# Nanobody design against a UspA domain-containing protein

The target was a UspA domain-containing protein, and the sequence used may represent just one of its domains. The site centred on a helix bearing acidic, basic and hydrophobic side chains, bordered by another helix, strands and a loop.

Target sequence: MAFKTLFLAHAPDADKEKHRSVIETKMYRLFSVVVKNQEEALEVCSDFVKKENIDSILLCPGFTNNDVGEIARSAGKNVAVSVARGDGPSSKVSLEARKREGYLSKRTKD

Starting nanobody (VHH): QVQLQESGGGLVQAGGSLRLSCAASGITLSDYNSAWYRQTPGKQRERIAIIFLTDLIRYVDSVKGRFTISRDDAKNTMYLQMNSLIPEDTAVYYCNLGFSTYLEYESFWGRGTQVTVSS

Here is the predicted structure of the unmutated complex.
Amino acid sequence: MAFKTLFLAHAPDADKEKHRSVIETKMYRLFSVVVKNQEEALEVCSDFVKKENIDSILLCPGFTNNDVGEIARSAGKNVAVSVARGDGPSSKVSLEARKREGYLSKRTKD
Amino acid sequence: QVQLQESGGGLVQAGGSLRLSCAASGITLSDYNSAWYRQTPGKQRERIAIIFLTDLIRYVDSVKGRFTISRDDAKNTMYLQMNSLIPEDTAVYYCNLGFSTYLEYESFWGRGTQVTVSS
């Protein structure tokens, strides 16, 4: 029917039940969900893999190598997992923006 | 009609063990994430163990190594084996089945079973 991707990003104030969207074409369906942490990411991945039969998961740079490994193992061999990695020259720009907005001080809040 | 019924709660001395069961009817366990929560008076209900739909198992740190979640799909029942119990484990324990996707949200709760751990 369509190629389906789940995109995950982090925000310390995320509510995974509210901060979600879908973009569709005839051939493509992109689900987006913003999560607080790895536990929520695993939960969202589990639900979408099994209930939406997604073909791929795309992860923002905030996911560590261990986080990516957990998601890939949980999603199984029939779901592609890709990670956007920060480019060295741009990493400082992104970090400064996140510091400005208080991301690091709020990351562990429920 | 969907029903989740917990059993196996009760009074136990510190250091003891209990096995909780949650029997499901009107619903198939393997179609949902299977979880145990607990709640003490005046506090929010806390998820302590889950089997995700992908079969990944996760625990909160306070029970890791002591509690084991499992399920038997043929019996449509999930379990929580609780070992090395401490007074802080005293709570009402609830089983939960659920998932959430873009267009669908489902969550079903049992009635709860009291666990009391005496020193």

All structures and binding effects described here came from computational prediction, not laboratory measurement. Each round mutated the best design so far, called the reference. Numbering is sequential along each chain and follows no antibody scheme.

## 1. L53R

With L53R, the binder was predicted to rank far below the reference, here the starting design. In CDR2, Leu53 had rested against target Lys50 and Lys51 and made a backbone hydrogen bond to Ser46. The mutant could not be placed reliably, perhaps because those lysines repelled the arginine.

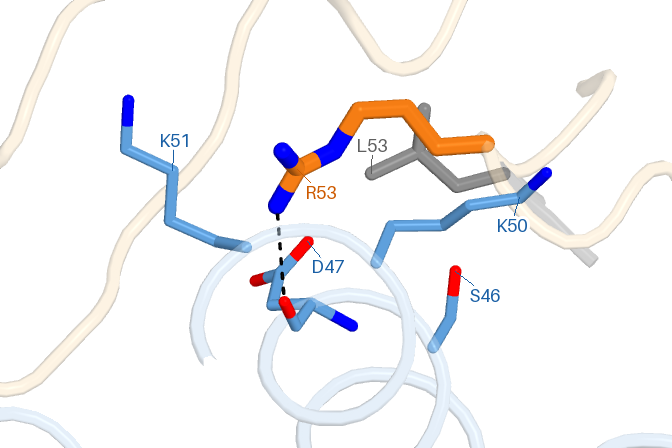
L53R beside target Ser46, Asp47, Lys50 and Lys51, with the old side chain gray, the new one orange and target residues blue. Throughout, dashed lines are the polar contacts of just the one model drawn; a bond that most other predictions lack is treated as absent in the text.

## 2. G98R

The G98R mutant looked like a large improvement in the predictions and became the reference. Gly98 in CDR3 had made no consistent contact, and the arginine only grazed target Glu43. Attraction to this acidic patch or a stiffer loop may have helped, but the contacts alone did not explain so large a gain.

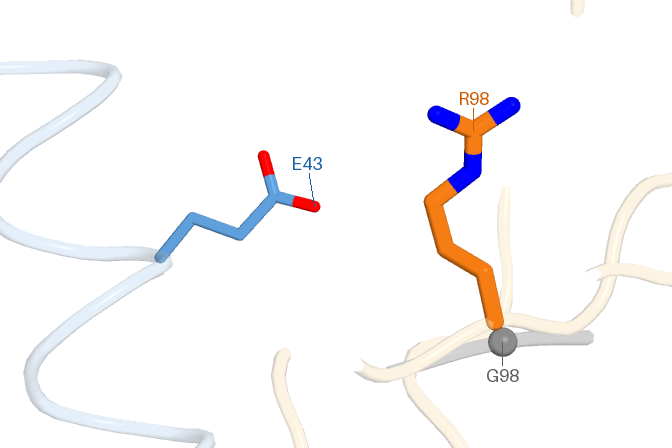
G98R beside target Glu43.

## 3. F52I and L53Y

Predicted affinity after F52I and L53Y stood far below that of the reference. In CDR2, Phe52 had covered target Leu42, Glu43 and Ser46, while Leu53 lay against Ser46, Lys50 and Lys51. No dependable binding mode emerged. Shrinking one side chain and enlarging its neighbour may have spoiled the fit along the helix.

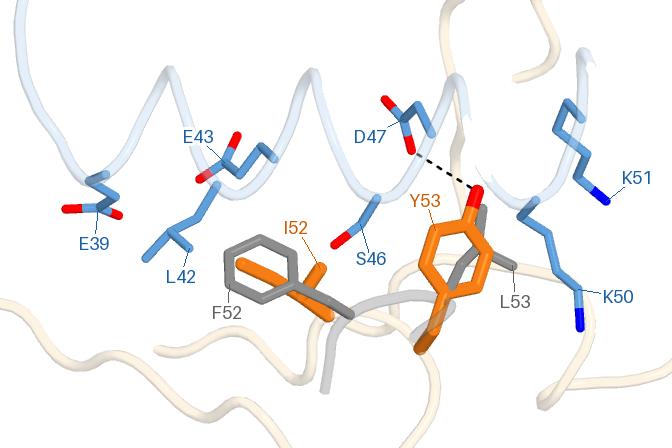
F52I and L53Y near target Leu42, Glu43, Ser46, Lys50 and Lys51.

## 4. I50R

With I50R, the binder was expected to rank below the reference. Ile50 in CDR2 had only brushed target Glu39, whereas arginine formed salt bridges with Glu39 and Glu43. However, binder Arg47, in the framework, lost its own bridge to Glu43, and binder Arg58 left target Leu42. The new arginine probably competed for an already occupied patch.

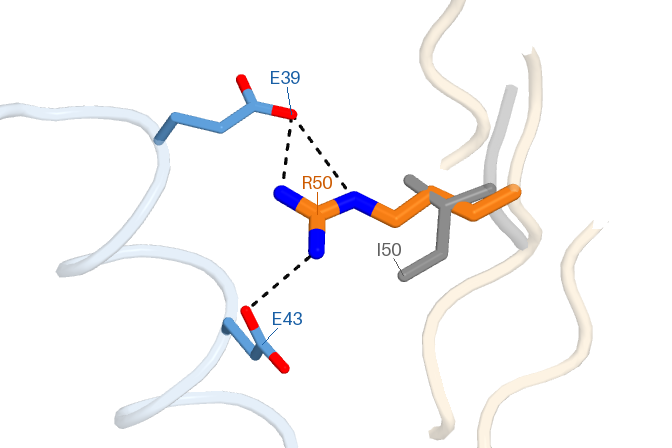
I50R beside target Glu39 and Glu43.

## 5. I50T and F99I

The I50T and F99I mutant looked like a large step backward in the modelling. Thr50 stayed at the edge of target Glu39, while Ile99 in CDR3 kept the contact with target Lys51 and added Asp47. Despite some new packing elsewhere, binder Asp31 lost its backbone hydrogen bond to Lys51, and binder Tyr102 left target Ser21. The loops may have shifted, though neither mutation could be singled out.

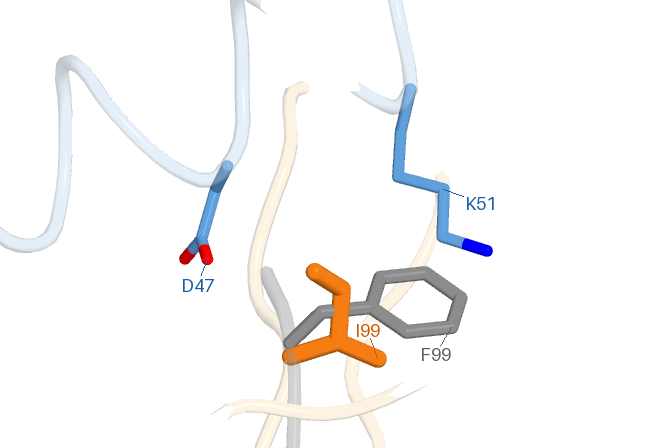
F99I beside target Asp47 and Lys51.

## 6. D31S and S100I

Computed affinity after D31S and S100I stood below that of the reference. Ser31 in CDR1 preserved the backbone hydrogen bond to target Lys51. In CDR3, Ile100 kept the backbone bond to target Asp47 but traded serine's hydrogen bonds with Glu17 and Arg20 for packing against Glu17, plausibly a poor exchange among charged neighbours.

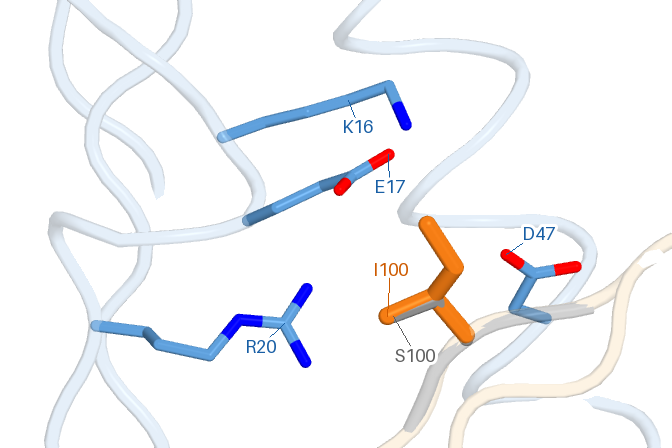
S100I near target Lys16, Glu17, Arg20 and Asp47.

## 7. L53R and S100D

With L53R and S100D, the binder ranked far below the reference in the predictions, and its placement was uncertain. L53R had already fared badly alone. Asp100 may have added repulsion from target Glu17 and Asp47, both former partners of binder Ser100, but its share was unknown.

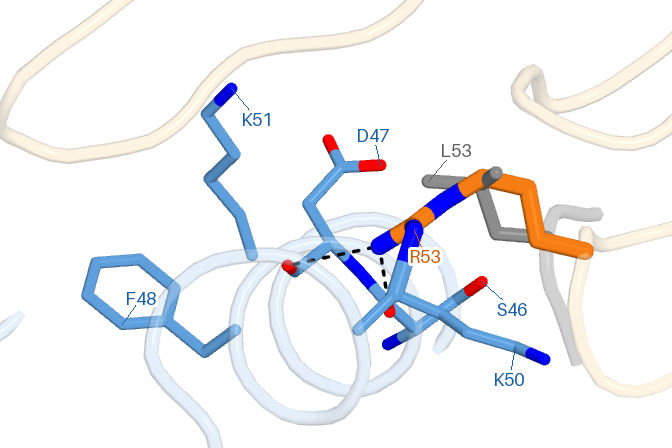
L53R near target Ser46, Asp47, Lys50 and Lys51.

## 8. S100T

The S100T mutant looked like a step backward in predicted binding. Threonine still hydrogen-bonded to target Glu17 and, through its backbone, Asp47, but no longer to Arg20. Binder Thr101 also lost its packing against Asp47. Even an extra methyl group seemed enough to disturb this polar network.

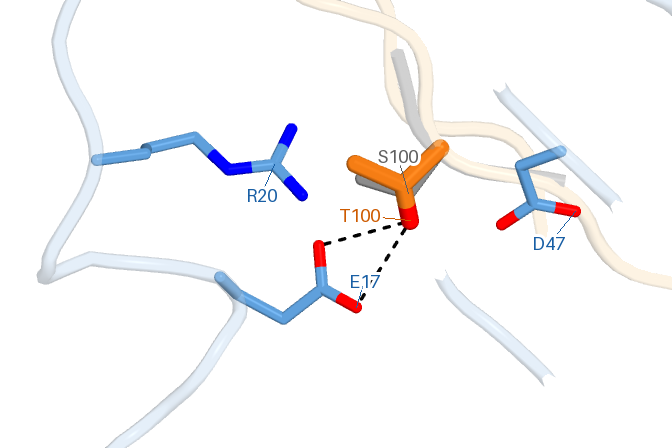
S100T beside target Glu17, Arg20 and Asp47.

## 9. D31G

Modelled affinity after D31G stood about level with that of the reference, which was retained. The hydrogen bond to target Lys51 used the binder's backbone and survived removal of the side chain. This tolerance suggested that S100I had been the costlier mutation in round 6.

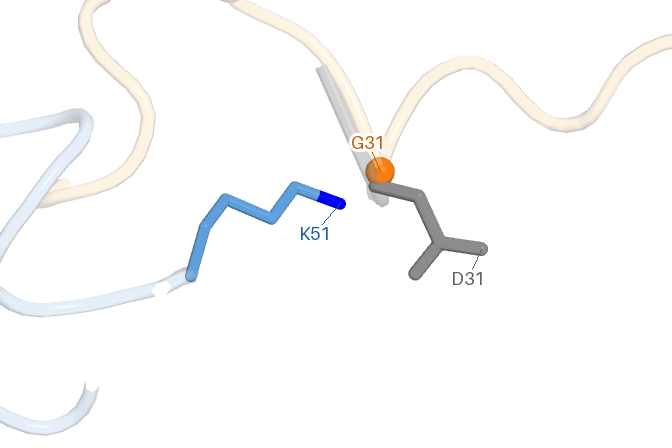
D31G beside target Lys51.

## 10. L56M and Y105R

With L56M and Y105R, the binder was predicted to rank above the reference, and both mutations were carried forward. In CDR2, the longer, flexible Met56 kept leucine's contacts with target Leu42 and Ser74 and also reached Glu70. In CDR3, Tyr105 had simply leaned on target Glu17. Arginine added a salt bridge to that residue and a hydrogen bond to its backbone, although it sat near the like charge of target Arg20. Either mutation, or both, could have supplied the gain.

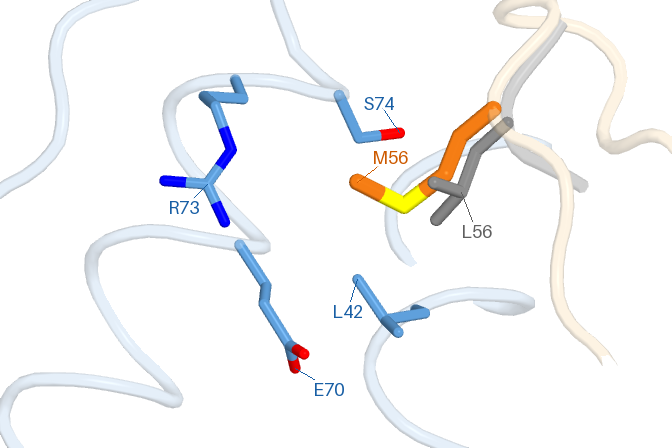
L56M near target Leu42, Glu70, Arg73 and Ser74.

## 11. T54G and S100Y

The T54G and S100Y mutant looked like a major setback in the modelling. Thr54 in CDR2 had nestled among target Ser46, Val49, Lys50 and Ser74, hydrogen-bonding to the serines, whereas glycine scarcely reached Lys50. Tyr100 lost serine's bond to target Arg20, and binder Asn33 lost its bond to Ser46. Both loops probably fitted less well.

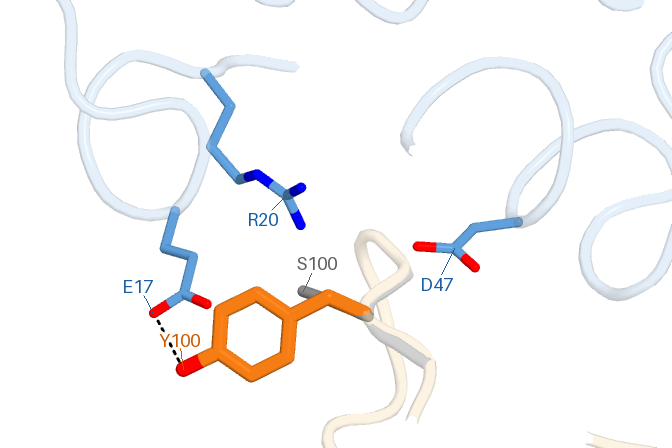
S100Y beside target Glu17, Arg20 and Asp47.

## 12. T54N

Predicted affinity after T54N stood far below that of the reference. Asparagine held on to target Ser46 and bonded to the backbone of Ser74, but gave up the packing against Val49 and Lys50. Binder Asn33 also lost its bond to Ser46, and binder Met56 left target Glu70. Threonine's compact, branched shape apparently mattered as well as its polarity.

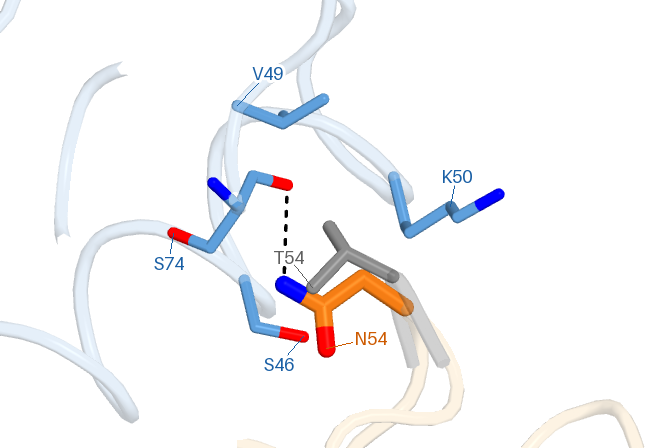
T54N among target Ser46, Val49, Lys50 and Ser74.

## 13. Y102I, L103G and S107N

With Y102I, L103G and S107N, all in CDR3, the binder was computed to rank above the reference and replaced it. Like tyrosine, Ile102 lay against the hydrophobic target residues Val22, Phe31 and Phe48, but it touched Arg20 instead of Ser21. Gly103 gave up a marginal contact with target Glu52, and position 107 had no lasting partner before or after. Isoleucine may have suited the patch better, or glycine may have relaxed the loop; the effects were not separated.

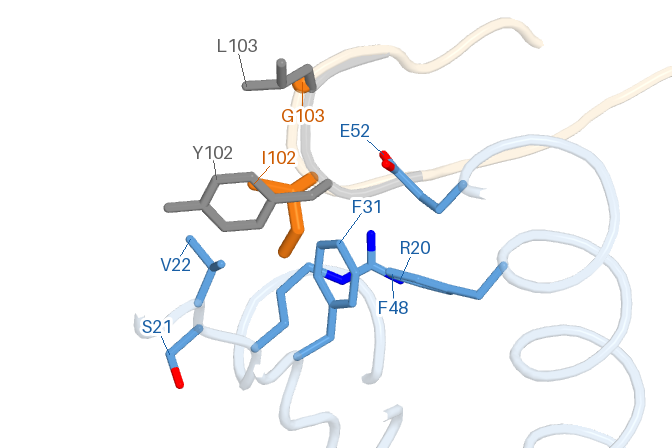
Y102I and L103G near target Arg20, Val22, Phe31, Phe48 and Glu52.

## 14. N33T and L53V

The N33T and L53V mutant looked like a large step backward in predicted binding. Asn33 in CDR1 had hydrogen-bonded to target Ser46 and Asp47, which threonine only skimmed. Val53 lost leucine's contact with target Lys51, and binder positions 53 and 54 lost their backbone bonds to Ser46. The new side chains may have been too short to seat the loops.

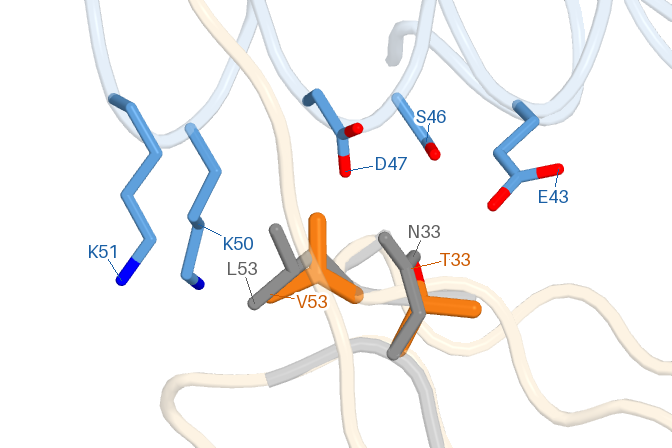
N33T and L53V near target Ser46, Asp47, Lys50 and Lys51.

## 15. N33L, R58E and I102L

Expected affinity after N33L, R58E and I102L stood far below that of the reference, with no trustworthy bound arrangement. Leu33 could not supply asparagine's side-chain hydrogen bonds, and Glu58 reversed a CDR2 charge that had paired with target Glu39 and Glu70. I102L was chemically milder, but its effect could not be distinguished.

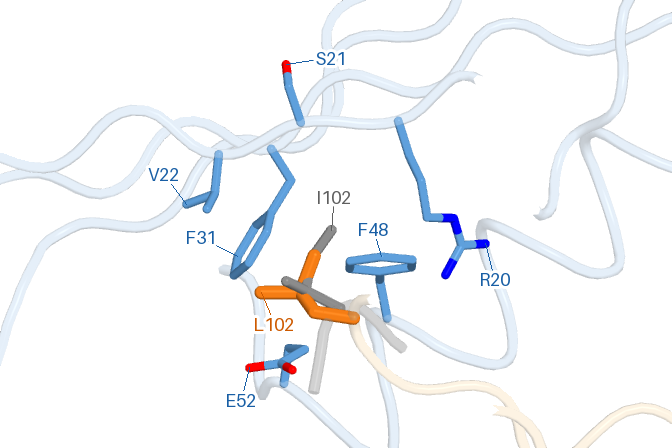
I102L near target Val22, Phe31 and Phe48, with the variant overlaid on the earlier design's pose.

## 16. N33Q and R98N

With N33Q and R98N, the binder was predicted to rank far below the reference. The longer Gln33 kept a hydrogen bond to target Asp47 but exchanged Ser46 for the backbone of Glu43. Binder Arg98 had by now formed a salt bridge with Glu43, whereas Asn98 found no stable partner. Both losses plausibly contributed.

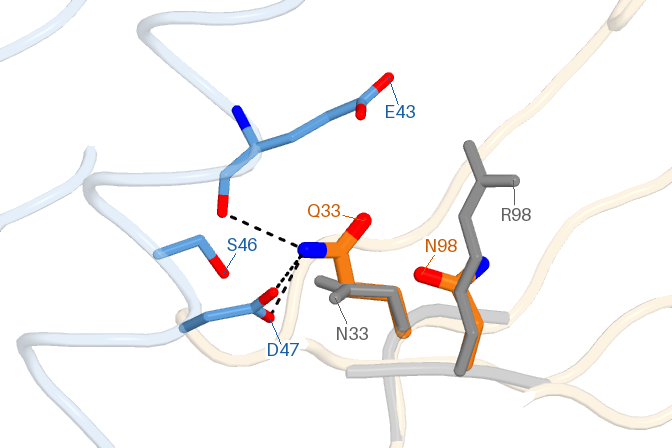
N33Q and R98N near target Glu43, Ser46 and Asp47.

## 17. M56W and S100E

The M56W and S100E mutant looked much worse than the reference in the predictions. Trp56 touched the same target residues as methionine. Glu100 lost serine's hydrogen bonds to target Glu17 and Arg20 and put a negative charge beside Glu17. Repulsion was a plausible cause, though tryptophan's bulk could not be ruled out.

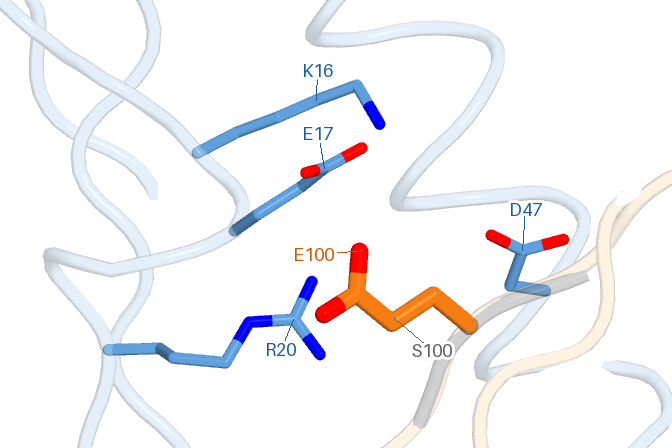
S100E near target Lys16, Glu17, Arg20 and Asp47.

## 18. T101Y

Computed affinity after T101Y stood below that of the reference. Thr101 in CDR3 had made a backbone hydrogen bond to target Arg20 and rested against Lys51 and Glu52. Tyrosine kept Lys51 and reached Phe48 but lost the others, and binder Ile102 also left Arg20. The ring may have pushed the loop off that strand.

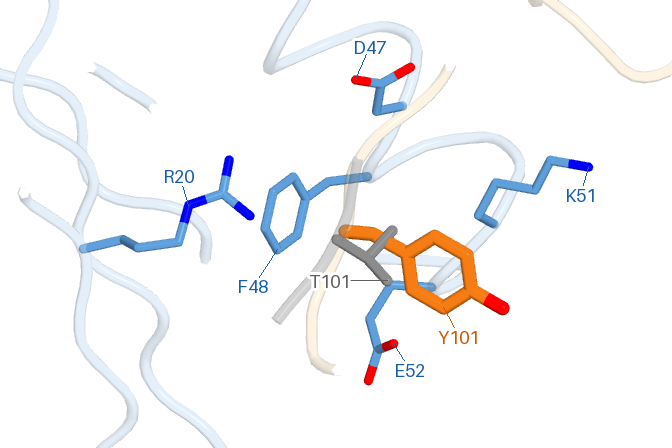
T101Y near target Arg20, Phe48, Lys51 and Glu52.

## The best design

The best design carried L56M, G98R, Y102I, L103G, Y105R and S107N. It was predicted to bind far better than the starting nanobody, with a confidently modelled interface.

Final sequence: QVQLQESGGGLVQAGGSLRLSCAASGITLSDYNSAWYRQTPGKQRERIAIIFLTDMIRYVDSVKGRFTISRDDAKNTMYLQMNSLIPEDTAVYYCNLRFSTIGERENFWGRGTQVTVSS

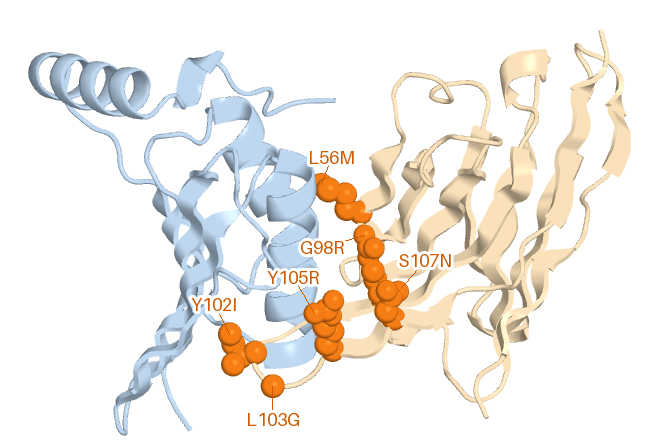
The final complex, with the target pale blue, the binder pale orange and side chains that differ from the start as orange spheres.

## What this target wants from a binder

The predictions favored binder arginines at 47, 58 and 98 facing the acidic patch of target Glu39, Glu43 and Glu70. Along the central helix, they favored keeping binder Phe52 and Leu53 for packing, with compact, polar Asn33 and Thr54 bonding to target Ser46. In CDR3, they preferred small hydroxyl residues, Ser100 and Thr101, near target Arg20.

The best design also placed hydrophobic Ile102 on target Val22, Phe31 and Phe48, flexible Met56 by target Leu42, and Arg105 against target Glu17, although each arrived alongside other mutations. Binder position 31 appeared to need only its backbone.

The predictions argued against arginine at binder position 53 beside the target's lysines, another arginine at 50, larger side chains at 100 or 101, and replacing Thr54. Combinations that altered Asn33 or put an acidic residue at 58 or 100 also fared poorly. Added contacts were no guarantee of better predicted binding when existing ones were lost.